The starting design is an antibody Fv modelled against an HMA domain-containing protein from Corynebacterium. Its heavy chain lies along an acidic helix of the target, while its light chain covers a neighbouring, more hydrophobic patch.

Target: MQKTYTLHGTLNDFSRENLITQVSELPGMQGAELAQSEKASNEWTLEVTGELISDEWIEGTVESAGLVVNEDD

Starting design: VH: EVQLVQSGAEVKKPGESLRISCKGSGYISRFARMEWVRQMPGKGLEWMGDIRIYDSDITYSPSFQGHVTISADKSISTAYLQWSSLKASDTAMYYCARSRGDLASAFHYWGQGTLVTVSS VL: DIVMTQTPLSLPVTPGEPASISCKSSQSLLLEEYKVNALTWYLQKPGQSPQLLIYWASKRDSGVPDRFSGSGSGTDFTLKISRVEAEDVGVYYCQNALVTPYTFGQGTKLEIK

Here is the predicted structure of the unmutated complex.
Amino acid sequence: MQKTYTLHGTLNDFSRENLITQVSELPGMQGAELAQSEKASNEWTLEVTGELISDEWIEGTVESAGLVVNEDD
Amino acid sequence: EVQLVQSGAEVKKPGESLRISCKGSGYISRFARMEWVRQMPGKGLEWMGDIRIYDSDITYSPSFQGHVTISADKSISTAYLQWSSLKASDTAMYYCARSRGDLASAFHYWGQGTLVTVSS
Amino acid sequence: DIVMTQTPLSLPVTPGEPASISCKSSQSLLLEEYKVNALTWYLQKPGQSPQLLIYWASKRDSGVPDRFSGSGSGTDFTLKISRVEAEDVGVYYCQNALVTPYTFGQGTKLEIK
Repeated sequence: MQKTYTLHGTLNDFSRENLITQVSELPGMQGAELAQSEKASNEWTLEVTGELISDEWIEGTVESAGLVVNEDD
Repeated sequence: EVQLVQSGAEVKKPGESLRISCKGSGYISRFARMEWVRQMPGKGLEWMGDIRIYDSDITYSPSFQGHVTISADKSISTAYLQWSSLKASDTAMYYCARSRGDLASAFHYWGQGTLVTVSS
Repeated sequence: DIVMTQTPLSLPVTPGEPASISCKSSQSLLLEEYKVNALTWYLQKPGQSPQLLIYWASKRDSGVPDRFSGSGSGTDFTLKISRVEAEDVGVYYCQNALVTPYTFGQGTKLEIK
């Protein structure tokens, strides 16, 4: 199962890898990819793959990295 | 980064009312719950209840239901704990805490505590 | 309510030696859907707020030294410190993180002797 989140905020390179790792370590997760928007440096796309995907756990992990999930997710 | 800042220490008399506060800084997700924890002098930690800030959904520990009121003001990311009539046995340190919402109710963030002293 | 029972309640330790704390719950803490145990460990150092050490029974929070490890499942859990340091002094609490009320154990006071 796959899900995409749009995120807002600023990350340094170290935090990008940390966020990908933290999301991939959540229970039921298989992988994560994070891409920065070409049009806005403070916009991101997080794509996750897993057997179980929890919006609450994803949003909390993203928040701990200083990002915010854009509304309507 | 998330910080929880609690209101200052209180010295009260039995029968008085009191409301203490916990203000969160930073983004507050729609899932975030603010937890209240009591620690009586020389004793362990006791979970009192929580509130989801987004919609004010409250859960009380059975031991505290009817004895305190939990509330929130979403517009300032603040949760409250209040008593209508304090007792000497309410003398304790009160902590607020919050999970990241990503982990089964693990309290990642803690306020500095509010000491409430109710003189008999 | 899930009752959390810690042993020992007092734990004097010589610096550099290992320490072990047991936590038992009156009901299983297994979150079946996610296959994780909702058991959390905190340290409260003297005069401070509690701080998170371990969640999901075995996962260290960010910044927690790797001399701390958690293990166990179902109803039986253990926190271990491989080599106690002076800064580890305080009271350790386990907590049911599965269902409300999120009850704590009684605490284990770790002291340097």

Numbering is sequential along each chain. Heavy-chain R30 and R98 form salt bridges with target E59 and E63, and light-chain Y34 and W56 rest against target P27 and W57. All structures and verdicts here come from computed predictions of the interface, not from binding measurements.

## Variant 1: heavy-chain 29 and 104

Q: What do heavy-chain S29→R and A104→G do together?

A: They leave predicted binding about the same. In CDR-H1, S29 grazes target E59 and E63, whereas arginine packs against target V68. In CDR-H3, glycine gives up alanine's faint contact with target W57. Neither mutation is kept.

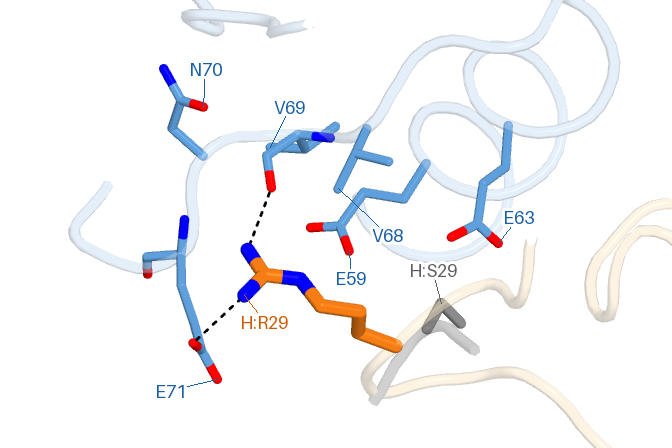
Heavy-chain S29→R near target E59, E63 and V68, with the old side chain gray, the new one orange and target residues blue. In every panel, a dashed line is a polar contact in that particular model; the description keeps to bonds found in a majority of the models.

## Variant 2: heavy-chain 31

Q: How does heavy-chain F31→R fare?

A: It is expected to hurt. The CDR-H1 phenylalanine lies across target D55, E56 and E59, and the arginine variant cannot be placed reliably. Despite the surrounding acids, a flat ring seems to suit this spot better than a flexible positive side chain.

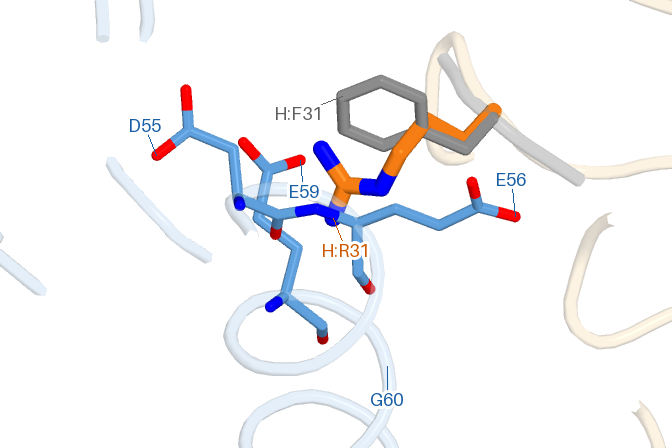
Heavy-chain F31→R overlaid on the earlier pose, beside target D55, E56 and E59.

## Variant 3: light-chain 34 and 36

Q: What happens with light-chain Y34→E and V36→L?

A: The result is a much poorer predicted binder. In CDR-L1, Y34 covers target P27, L52, S54 and W57, and V36 also touches that proline. No dependable pose emerges. Putting a charge on this largely nonpolar patch may be costly, but the leucine could share the blame.

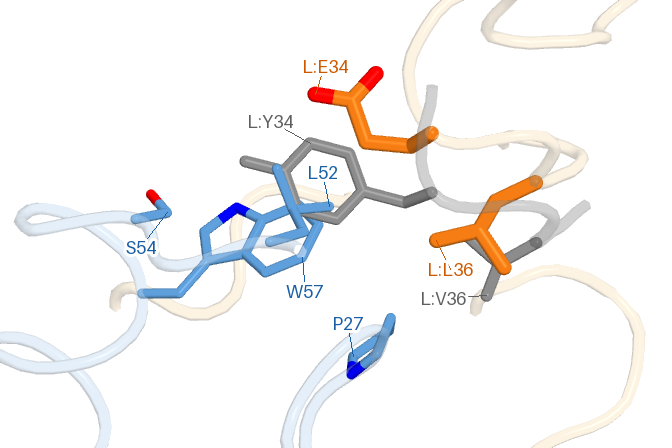
Light-chain Y34→E and V36→L beside target P27, L52, S54 and W57.

## Variant 4: light-chain 34

Q: And light-chain Y34→L alone?

A: This is expected to hurt, and the binding arrangement becomes uncertain. Leucine is hydrophobic but probably lacks the reach and broad face with which tyrosine spans target P27, L52, S54 and W57.

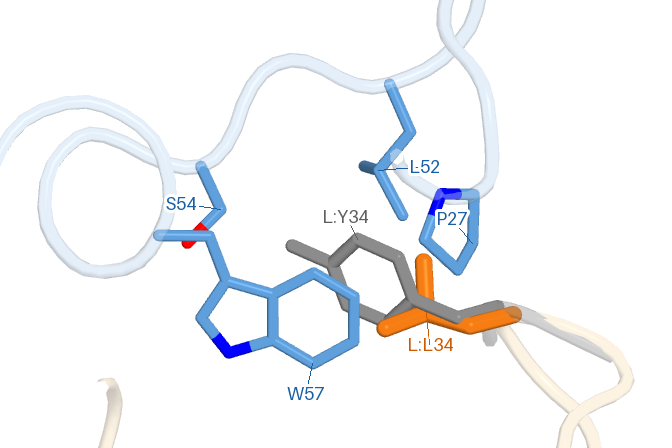
Light-chain Y34→L beside target P27, L52, S54 and W57.

## Variant 5: light-chain 36

Q: What does light-chain V36→F do?

A: It makes a poorer predicted binder. Valine sits against target P27, and a phenyl ring may crowd that contact, although the modelled placement is too uncertain to tell. The starting design remains the working design.

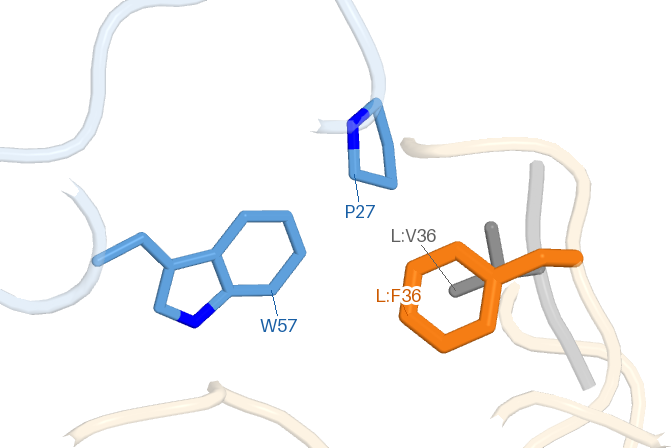
Light-chain V36→F near target P27 and W57.

## Variant 6: heavy-chain 100

Q: What is the effect of heavy-chain R100→L?

A: It is expected to help, and joins the working design. Both CDR-H3 side chains pack against target G60, but arginine has no salt bridge there, so a nonpolar residue plausibly suits the exposed helix surface better. Elsewhere, heavy-chain S105 and the backbone of heavy-chain D102 gain hydrogen bonds to target E56, and heavy-chain R30 pairs with target D55.

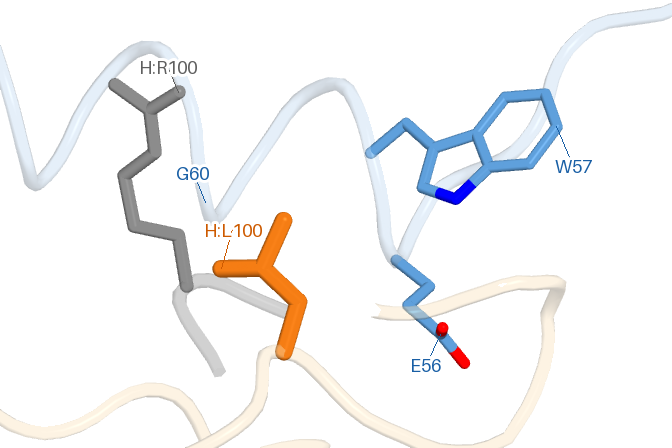
Heavy-chain R100→L near target E56, W57 and G60, with the old binder overlaid on the new pose.

## Variant 7: heavy-chain 98

Q: How does heavy-chain R98→Y compare with the working design?

A: It is a far poorer predicted binder. This CDR-H3 arginine forms a salt bridge with target E63, which neutral tyrosine cannot reproduce. That loss may be why no convincing pose is found.

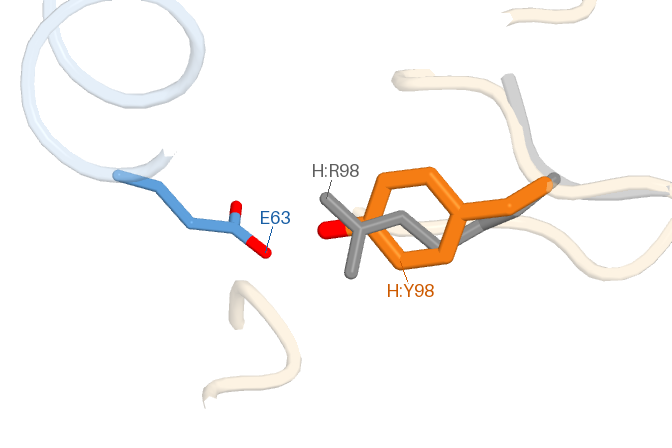
Heavy-chain R98→Y overlaid on the earlier pose, beside target E63.

## Variant 8: heavy-chain 30

Q: What comes of heavy-chain R30→W?

A: It is expected to hurt badly. In the working design, this CDR-H1 arginine forms salt bridges with target D55, E59 and E71. Tryptophan offers bulk without a balancing charge, a likely reason the variant has no reliable placement.

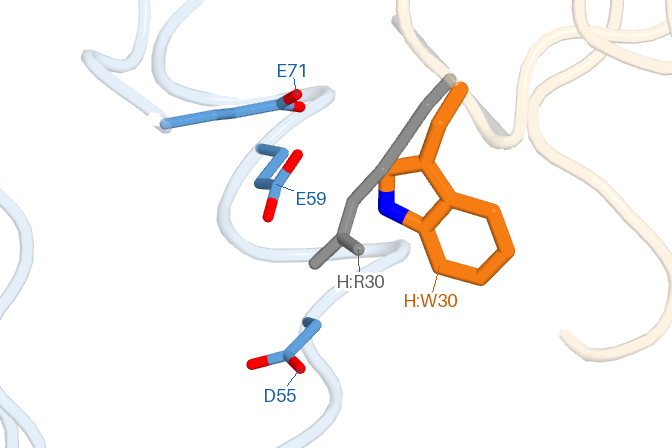
Heavy-chain R30→W overlaid on the earlier pose, among target D55, E59 and E71.

## Variant 9: heavy-chain 31

Q: What about heavy-chain F31→Y?

A: Predicted binding is essentially unchanged. Tyrosine keeps the ring's packing on target D55, E56 and E59 and adds a hydrogen bond to D55. Heavy-chain Y54 also meets target E71, but heavy-chain R30 loses its salt bridge to target D55, perhaps cancelling the gains. The mutation is set aside.

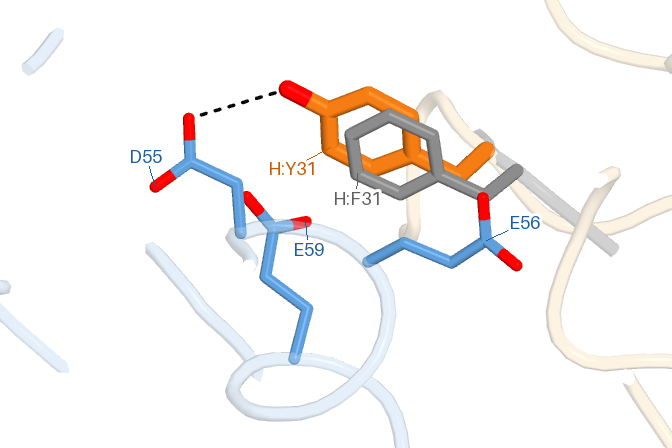
Heavy-chain F31→Y against target D55, E56 and E59.

## Variant 10: heavy-chain 29 and 31

Q: How do heavy-chain S29→R and F31→Y behave as a pair?

A: They give a better predicted binder, and both enter the working design. R29 replaces serine's backbone hydrogen bond to target E63 with a salt bridge and packs against target V68. Y31 again bonds to target D55, while heavy-chain R30 loses that partner. Heavy-chain V2 now touches target E63, and heavy-chain D102 sits near the like charge of target E56. Since tyrosine alone makes little difference, R29 appears to contribute, though it may need Y31 to do so.

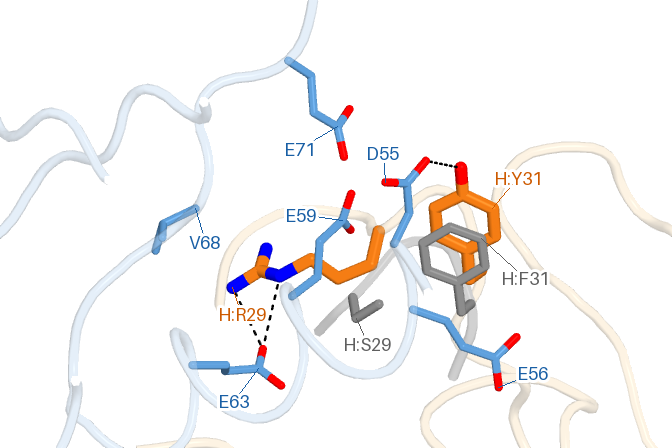
Heavy-chain S29→R and F31→Y with target D55, E56, E59, E63, V68 and E71.

## Variant 11: heavy-chain 30

Q: Where does heavy-chain R30→H lead?

A: To a much poorer predicted binder, with no trustworthy pose. Arginine here pairs with target E59 and packs against target E71. Histidine is shorter and mostly uncharged at neutral pH, so, like tryptophan, it probably cannot supply the ionic contact.

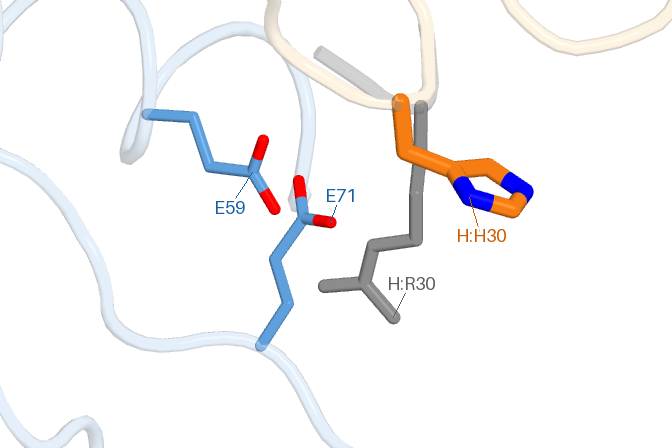
Heavy-chain R30→H overlaid on the earlier pose, near target E59 and E71.

## Variant 12: heavy-chain 27 and light-chain 31

Q: What do heavy-chain Y27→F and light-chain L31→R do?

A: Together they are expected to hurt considerably. In CDR-H1, phenylalanine keeps tyrosine's contact with target V68 but not with target H8. In CDR-L1, leucine packs against target W57, whereas arginine finds no lasting partner. Light-chain E33 also leaves target L52. Lost packing may explain the decline, but neither mutation can be singled out.

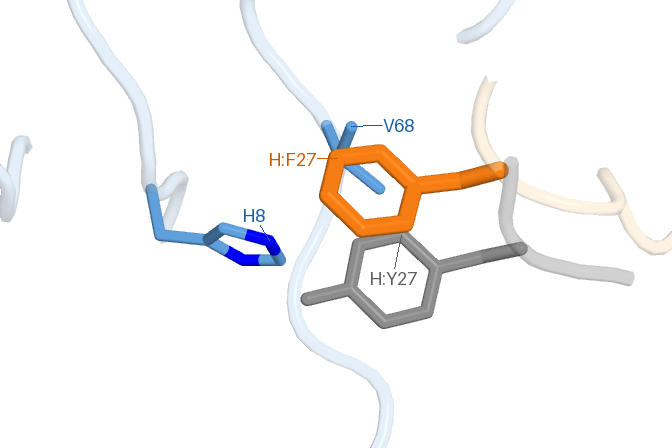
Heavy-chain Y27→F beside target H8 and V68.

## Variant 13: heavy-chain 98 and 105

Q: How does heavy-chain R98→Y fare alongside heavy-chain S105→M?

A: The combination is a poorer predicted binder. Tyrosine only brushes target E63, where arginine has a salt bridge, and heavy-chain V2 loses its contact there. In CDR-H3, methionine gives up serine's hydrogen bond to target E56 without a stable replacement. This fits the earlier R98→Y result, leaving methionine's own effect unresolved.

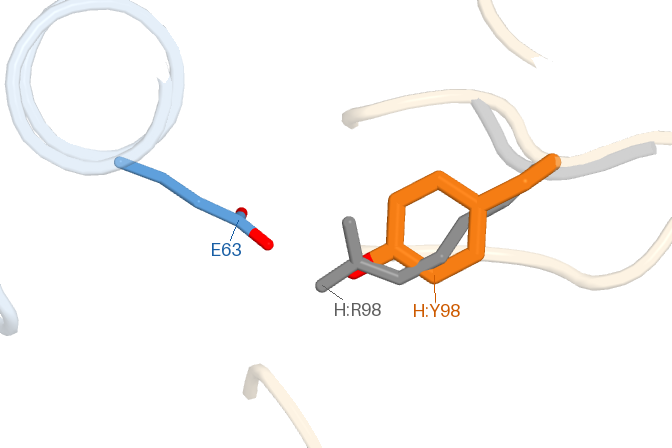
Heavy-chain R98→Y beside target E63.

## Variant 14: heavy-chain 100

Q: What follows from heavy-chain L100→W?

A: It is expected to help, and the working design takes it on. Leucine touches target G60, while tryptophan spreads across target W57, G60 and T61. Glycine's lack of a side chain probably leaves room for the large ring to lie on the helix. The backbone of heavy-chain G101 gains a hydrogen bond to target E56, and light-chain K59 gains one to target Q22, although heavy-chain L103 stops packing against target E56.

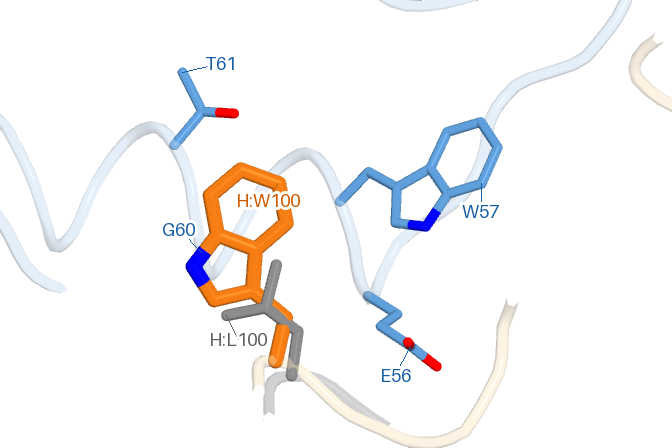
Heavy-chain L100→W with target E56, W57, G60 and T61.

## Variant 15: heavy-chain 31 and light-chain 56

Q: What is the result of heavy-chain Y31→R with light-chain W56→Y?

A: Predicted binding falls sharply, and the pose is unresolved. Heavy-chain 31 loses the ring that covers target D55, E56 and E59. In CDR-L2, a smaller ring replaces the one resting on target L26, P27 and W57. Arginine at heavy-chain 31 is already unfavorable alone, so the light-chain mutation's share is unclear.

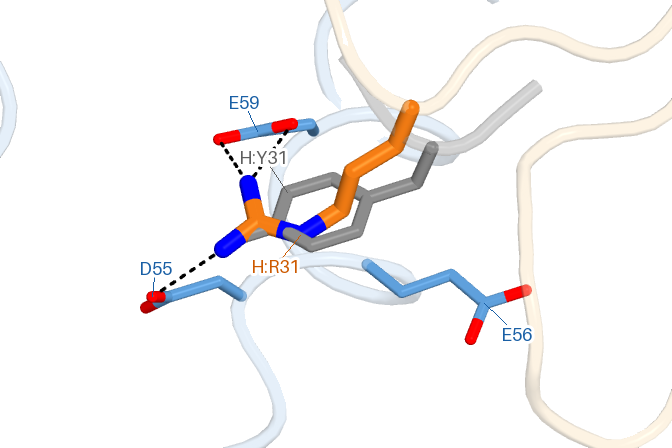
Heavy-chain Y31→R beside target D55, E56 and E59.

## Variant 16: heavy-chain 100

Q: How does heavy-chain W100→S turn out?

A: It is a far poorer predicted binder and cannot be positioned with confidence. Small, polar serine presumably leaves bare the surface that tryptophan covers on target W57, G60 and T61.

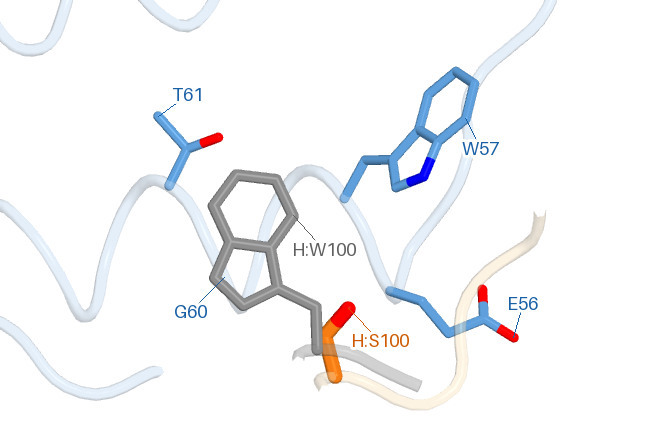
Heavy-chain W100→S near target E56, W57, G60 and T61.

## The resulting design

Q: Which design comes out best?

A: Variant 14, which differs from the start by heavy-chain S29→R, F31→Y and R100→W. It is a far better predicted binder than the starting design, and its interface is modelled with confidence.

Final design: VH: EVQLVQSGAEVKKPGESLRISCKGSGYIRRYARMEWVRQMPGKGLEWMGDIRIYDSDITYSPSFQGHVTISADKSISTAYLQWSSLKASDTAMYYCARSWGDLASAFHYWGQGTLVTVSS VL: DIVMTQTPLSLPVTPGEPASISCKSSQSLLLEEYKVNALTWYLQKPGQSPQLLIYWASKRDSGVPDRFSGSGSGTDFTLKISRVEAEDVGVYYCQNALVTPYTFGQGTKLEIK

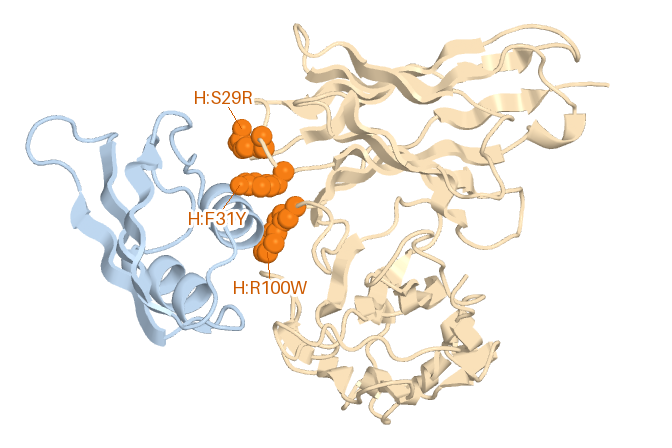
The whole final complex, with the target pale blue, the binder pale orange and side chains that differ from the start as orange spheres.

## What the target wants

Q: What do the predictions favor?

A: Along the acidic helix, they favor arginine where it can form a salt bridge: heavy-chain 30 with target E59, and heavy-chain 98 with target E63. Arginine at heavy-chain 29 also reaches target E63 and is favored alongside tyrosine at heavy-chain 31. That position suits an aromatic ring over target D55, E56 and E59. Heavy-chain 100 does best with a large hydrophobic ring over target W57, G60 and T61, with nearby CDR-H3 residues hydrogen bonding to target E56.

Around target P27 and W57, the predictions favor keeping tyrosine at light-chain 34 and compact valine at light-chain 36. Light-chain L31 and W56 and heavy-chain Y27 also look worth retaining, though they are changed only in pairs.

The changes to avoid are neutral rings at heavy-chain 30 or 98, arginine at heavy-chain 31, a small polar residue at heavy-chain 100, loss of the ring at light-chain 34, and extra bulk at light-chain 36. Even on this acidic surface, positive charge is predicted to pay only in particular places.